How do you grip a surface where greasy side chains sit right beside charged ones? The ATP-cone domain of the transcriptional repressor NrdR from Streptomyces coelicolor poses that problem: its helices mix leucines and aromatic rings with lysines and arginines, while its loops expose polar backbone. Here, variants of a 91-residue minibinder are each compared with the best design so far. All structures and outcomes are a model's predictions, plausible but not measured.

Target sequence: LMVVKRSGVTEPFSRTKVINGVRKACQGRPVTEDALAQLGQRVEEAVRATGSAELTTHDVGLAILGPLQELDLVAYLRFASVYRAFDSLED

Starting binder: MTKEEVGDLFVQVIQKRVDEKNAKEGLTREKKISLAKIYAYQIVDSILKFGEDVENGGPGDELVKDGMEPPPSEERLNRIRDYAIKKYANQ

The predicted pose of the binder on its target:
Amino acid sequence: LMVVKRSGVTEPFSRTKVINGVRKACQGRPVTEDALAQLGQRVEEAVRATGSAELTTHDVGLAILGPLQELDLVAYLRFASVYRAFDSLED
Amino acid sequence: MTKEEVGDLFVQVIQKRVDEKNAKEGLTREKKISLAKIYAYQIVDSILKFGEDVENGGPGDELVKDGMEPPPSEERLNRIRDYAIKKYANQ
Repeated sequence: LMVVKRSGVTEPFSRTKVINGVRKACQGRPVTEDALAQLGQRVEEAVRATGSAELTTHDVGLAILGPLQELDLVAYLRFASVYRAFDSLED
Repeated sequence: MTKEEVGDLFVQVIQKRVDEKNAKEGLTREKKISLAKIYAYQIVDSILKFGEDVENGGPGDELVKDGMEPPPSEERLNRIRDYAIKKYANQ
């Protein structure tokens, strides 16, 4: 499974990078390293289950959202703000 | 995500925190609404700080930074905050 960066460069999927990104979203939240590790495994399983050979870095971020929402709603809101189109909000 | 969808998540975060405080201290309705406002402002600040941290991130933040979309404006977040405060206060 390869991840395609915006530059066009590809790299292997990294559970560690997923965990690192989620840890940043969880700053100040009551989230253990064990919970982060379990989330990383869930995300990897989900992305591999799609059967795709490649994902964009954005697609990886979208795959994090569901598990993160279940883990911590504040961390989810932080993360979603840069991966979902809050920009599509209308008055 | 619509303003209402995000705002309803703000309300869920706010409700949980107020309920936790109420269980410990016993709160009047006026105090609950006052705290809800504080918590709603804190959610916006947290989202803005996260977006800033990702943009300024060093090595190890590359997954989130590479895949991110532009974060919502502070004005847009403030409208969501105000929606959530009004919805909470009208319960």

## Step 1: F50E+V64F

What is the net effect of F50E+V64F? A large predicted loss in binding. In the starting binder, Phe50 on helix 2 lies against the target's Lys24, Ala25, Arg78 and Phe79, while Val64 on helix 3 meets target Gly21 and Phe79. The variant cannot be placed reliably, so its contacts are unknown. Burying a charge at 50 or crowding the space at 64 could each be responsible.

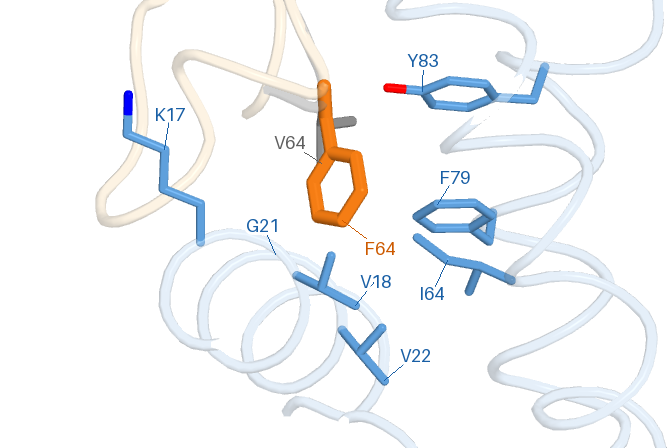
V64F near target Gly21, Phe79 and Tyr83, with the old side chain gray, the new one orange and target residues blue. These views use one predicted model apiece and draw its polar contacts as dashes; the description keeps to bonds found in a majority of the models.

## Step 2: D66Y+R76Y

Is binding lower or higher after D66Y+R76Y? Much lower, the model predicts. The binder's Asp66, on helix 3, hydrogen-bonds with target Arg6 and Thr57, and tyrosine keeps only a backbone bond to Thr57. On helix 4, the other new tyrosine reaches beyond target Asp87 to Phe86, Ser88 and Asp91, which apparently does not compensate.

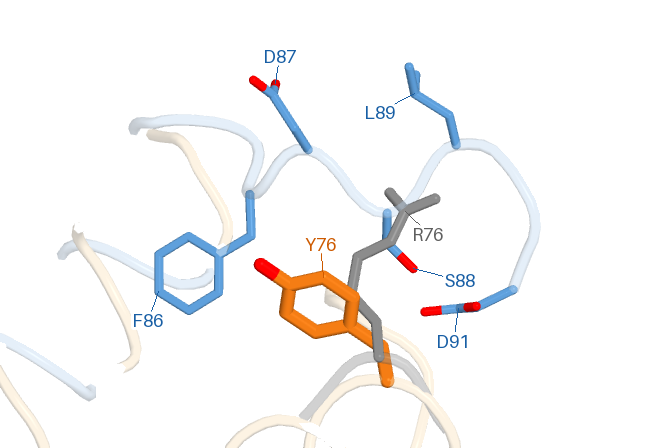
R76Y beside target Phe86, Asp87, Ser88 and Asp91.

## Step 3: F10S

How would F10S change engagement with the target? It weakens predicted engagement. Phe10, on the binder's first helix, rests against target Leu77, which serine hardly reaches. With no second substitution involved, losing that hydrophobic cover is the likely cause.

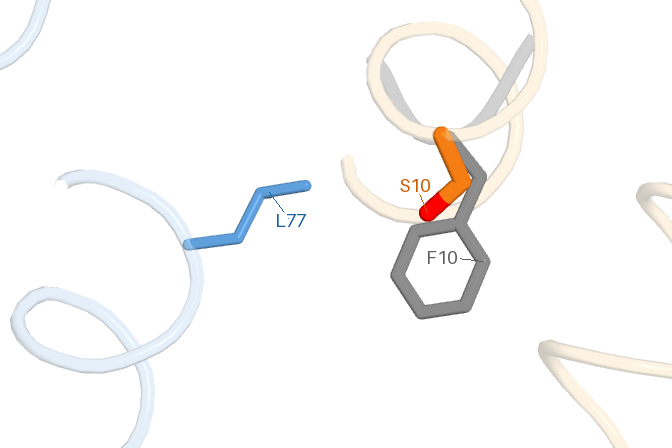
F10S next to target Leu77.

## Step 4: I43L+P72V

Where does I43L+P72V belong: stronger binder, weaker binder or no change? Stronger, by prediction, and it becomes the best design so far. On binder helix 2, Ile43 only grazes target Leu77, whereas leucine settles against Val74. In the binder's loop, Val72 keeps proline's contacts with target Ser81 and Phe86 and adds a backbone hydrogen bond to Ser81, plausibly because valine has the amide hydrogen proline lacks. Either substitution could supply the gain.

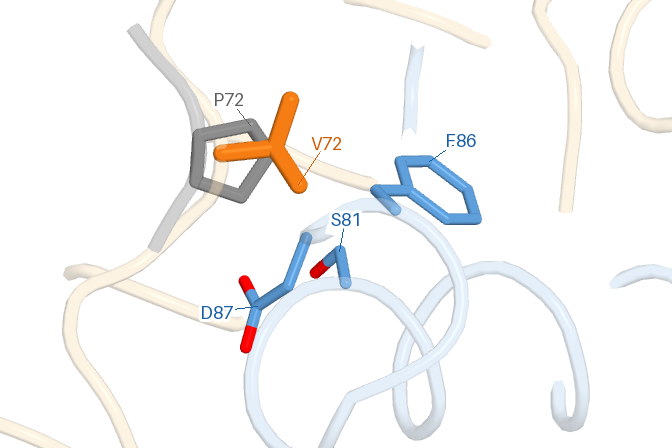
P72V beside target Ser81, Phe86 and Asp87.

## Step 5: D53E+E69N

Is there any binding benefit from D53E+E69N? Yes, a slight predicted one, and both are kept. Binder position 53, on helix 2, stays at the fringe near target Lys24. In the loop, Asn69 gives up glutamate's contact with target His58, retains the backbone bond to Val82 and adds a hydrogen bond to the Tyr83 backbone. The shorter amide may suit this spot, though it is not tested alone.

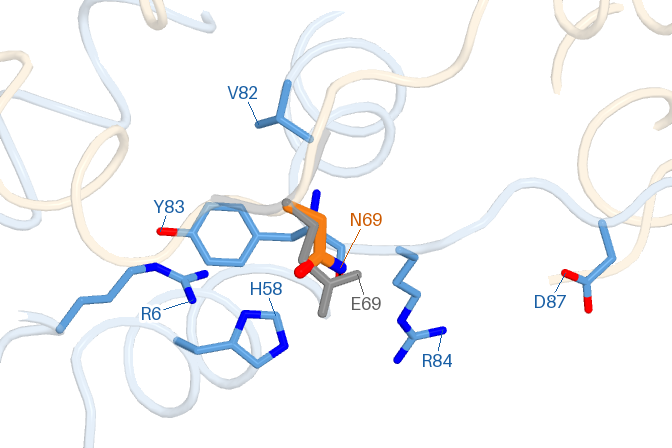
E69N among target His58, Val82 and Tyr83.

## Step 6: K3E+R76T

Should we expect K3E+R76T to boost binding? Yes, a boost is predicted, and the pair carries forward. Lys3, on binder helix 1, only brushes target Asp87, while glutamate lies along Phe86, Asp87 and Ser88 and bonds backbone to backbone with Asp87. The binder's Thr76 largely abandons arginine's hold on target Phe86. Both substitutions remove positive charge near an acidic stretch, so simple charge attraction cannot explain the gain; a better fit of the binder's N-terminus might.

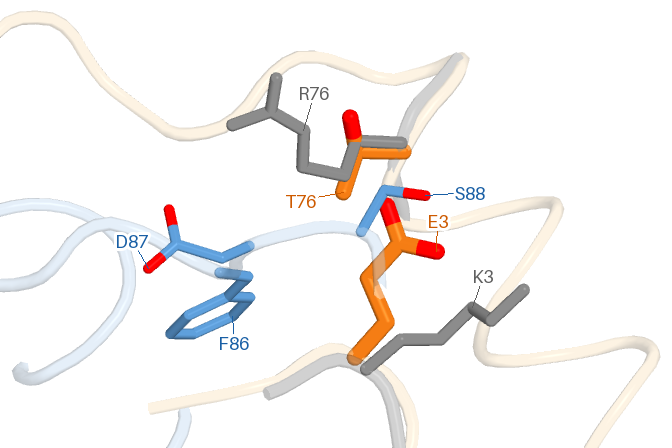
K3E and R76T with target Phe86, Asp87 and Ser88.

## Step 7: P71Q+V72D

What does P71Q+V72D do to binding overall? It brings a large predicted loss. In the binder's loop, Gln71 trades proline's contact with target Val82 for hydrogen bonds to the Ser81 and Arg84 backbones. Asp72 holds no lasting contact, where valine engages target Ser81 and Phe86. A carboxylate is probably a poor partner for that aromatic ring.

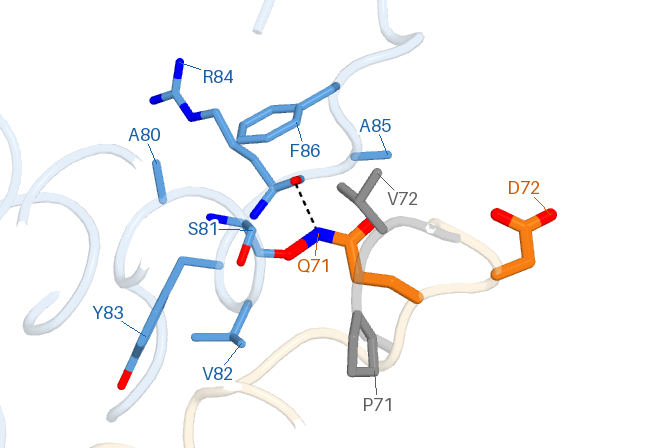
P71Q and V72D near target Ser81, Val82, Arg84 and Phe86.

## Step 8: V6I+N69E

Does binding rise or fall with V6I+N69E? It is predicted to fall. On binder helix 1, Ile6 touches target Leu77 as well as Phe86. Restoring the binder's Glu69 recovers contact with target His58 but forfeits the bond to the Tyr83 backbone. That agrees with step 5, although the extra bulk at 6 may also matter, since nearby binder Met1 loses contacts.

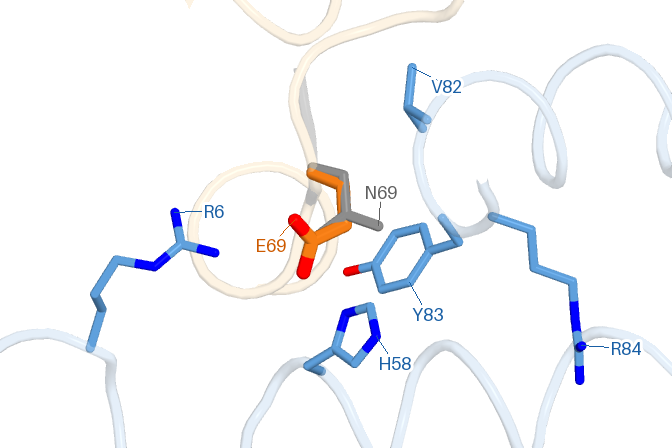
N69E among target His58, Val82 and Tyr83.

## Step 9: P71K

How does P71K affect engagement? It leaves predicted engagement about the same, so proline stays. The binder's Pro71 leans on target Val82, while lysine only skims Ser81 and Val82. That contact seems dispensable, which points toward V72D as the likelier problem in step 7.

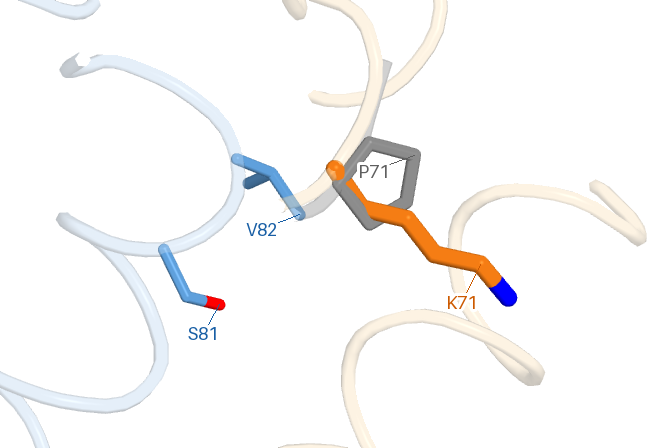
P71K beside target Ser81 and Val82.

## Step 10: M1R+F50Q

Does M1R+F50Q make a stronger binder, a weaker one or neither? A much weaker one, by prediction. The binder's Met1 nestles against target Tyr76, Arg84 and Phe86, and arginine replaces that packing with hydrogen bonds to Gln69 and Tyr76. Binder Gln50 keeps target Ala25 and Arg78 but loses Lys24 and Phe79. As in step 1, a polar replacement for Phe50 accompanies a steep drop, though neither step isolates it.

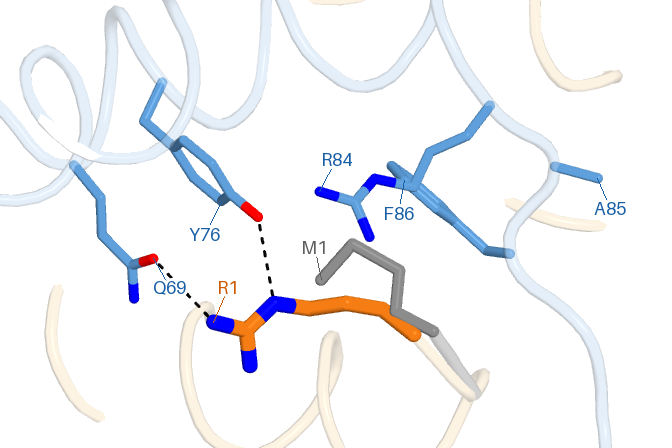
M1R near target Gln69, Tyr76, Arg84 and Phe86.

## Step 11: D61L

Does D61L offer any binding benefit? Yes, a slight predicted benefit, and it joins the best design so far. The binder's loop residue Asp61 forms a salt bridge with target Lys24. Leucine gives that up but still lies against the lysine, and neighboring binder Gly60 gains a backbone bond to target Gly21. An exposed salt bridge may be worth little here, and lysine's long hydrocarbon stem can suit a nonpolar partner.

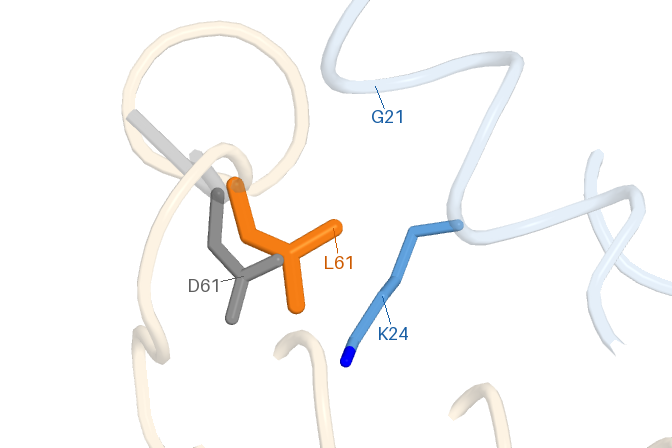
D61L beside target Gly21 and Lys24.

## Step 12: E3N+D66Y

Is E3N+D66Y likely to boost binding? No, expect a decline. The binder's Asn3 hydrogen-bonds to target Asp87 and Asp91, but loses Ser88 and shifts its backbone bond from Asp87 to Phe86. Binder Tyr66 again drops the bonds to target Arg6. That loss, shared with step 2, makes tyrosine a suspect, though it never appears alone.

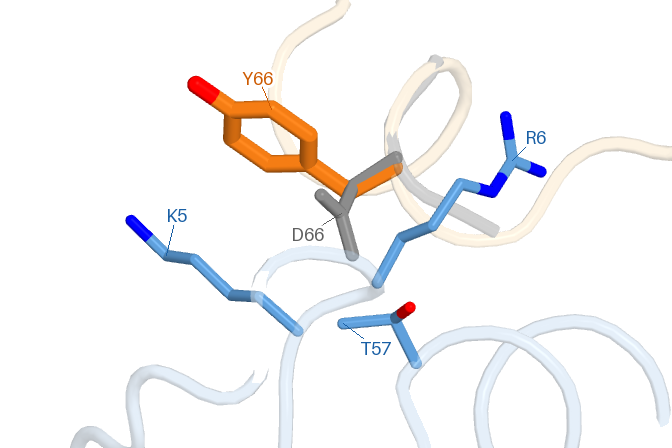
D66Y among target Lys5, Arg6 and Thr57.

## Step 13: S46W+G60H

What is the net result of S46W+G60H? Essentially no predicted effect on binding, and neither is kept. On binder helix 2, Ser46 hydrogen-bonds to target Arg78; tryptophan bonds to it through the backbone and adds contact with Val74. The binder's His60 loses glycine's backbone bond to target Gly21 and scarcely reaches Asn20. The changes may cancel, or both may be minor.

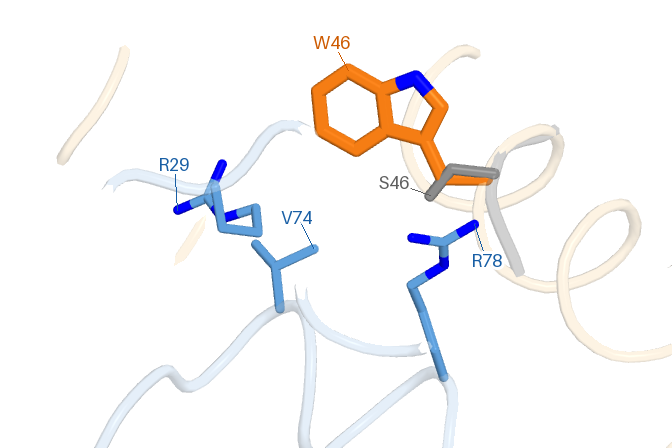
S46W near target Arg29, Val74 and Arg78.

## Step 14: L9N+I47Y

Is binding higher or lower with L9N+I47Y? Far lower in the model. Leu9, on binder helix 1, covers target Leu73, Tyr76 and Leu77. Asparagine loses Tyr76 and sets a polar amide against the two leucines. On helix 2, binder Tyr47 meets target Leu77 and Arg78 just as isoleucine does. Burying the amide is a plausible cost, but the larger ring could contribute too.

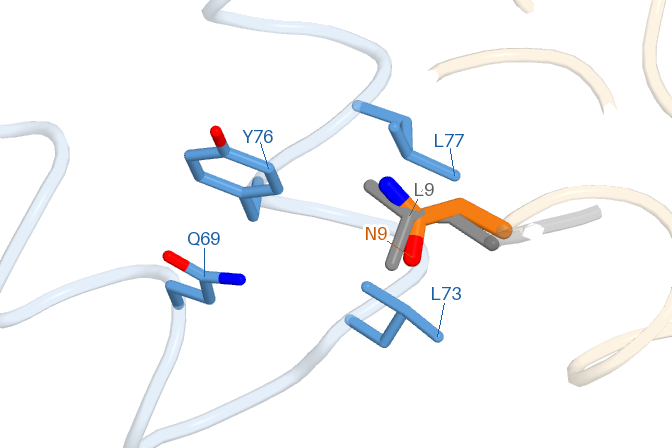
L9N against target Leu73, Tyr76 and Leu77.

## Step 15: S46Q+D66E

How would S46Q+D66E alter engagement? Predicted engagement is about unchanged, so the pair is not adopted. Like serine, the binder's Gln46 hydrogen-bonds to target Arg78. Binder Glu66 loses aspartate's hydrogen bond to target Thr57 but preserves those to Arg6, which may be why this variant fares better than the ones carrying tyrosine there.

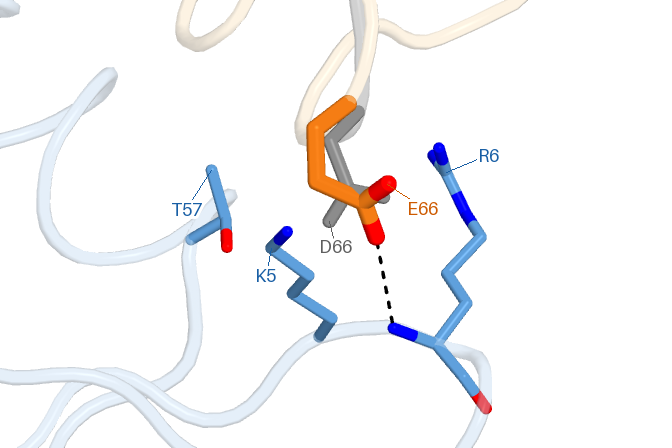
D66E among target Lys5, Arg6 and Thr57.

## What this target wants

The best design overall carries K3E+I43L+D53E+D61L+E69N+P72V+R76T. It is predicted to bind far better than the start, with a confidently modelled interface.

Final binder: MTEEEVGDLFVQVIQKRVDEKNAKEGLTREKKISLAKIYAYQLVDSILKFGEEVENGGPGLELVKDGMNPPVSEETLNRIRDYAIKKYANQ

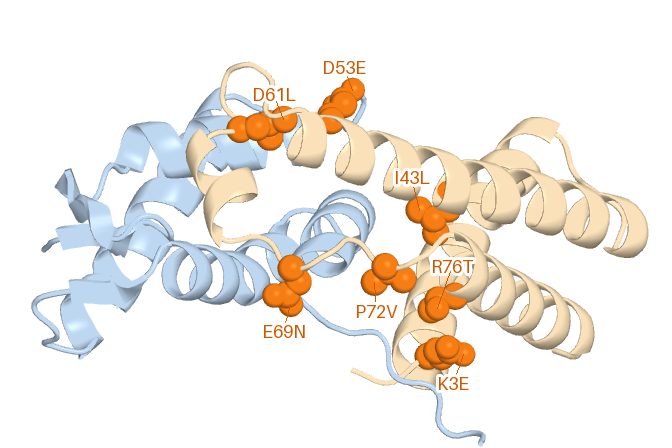
The final complex, with the target pale blue, the binder pale orange and side chains that differ from the start as orange spheres.

The predictions favor nonpolar side chains against the target's helices. Binder Leu9, Phe10 and Leu43 cover the patch formed by target Leu73, Val74, Tyr76 and Leu77, while binder Phe50 spans target Lys24 and Phe79. At binder position 61, leucine slightly outdoes a salt-bridging aspartate.

Around the target's loops, they favor hydrogen bonds involving backbone. That means aspartate or glutamate at binder position 66 for target Arg6, asparagine at 69 for Val82 and Tyr83, valine at 72 for Ser81, and glutamate at 3 for Asp87. Binder positions 46 and 71 appear more forgiving.

The predictions argue against serine at binder position 10. Less certainly, because the substitutions come in pairs, they also disfavor polar or charged residues at 1, 9, 50 and 72, and bulky aromatic rings at 64 and 66.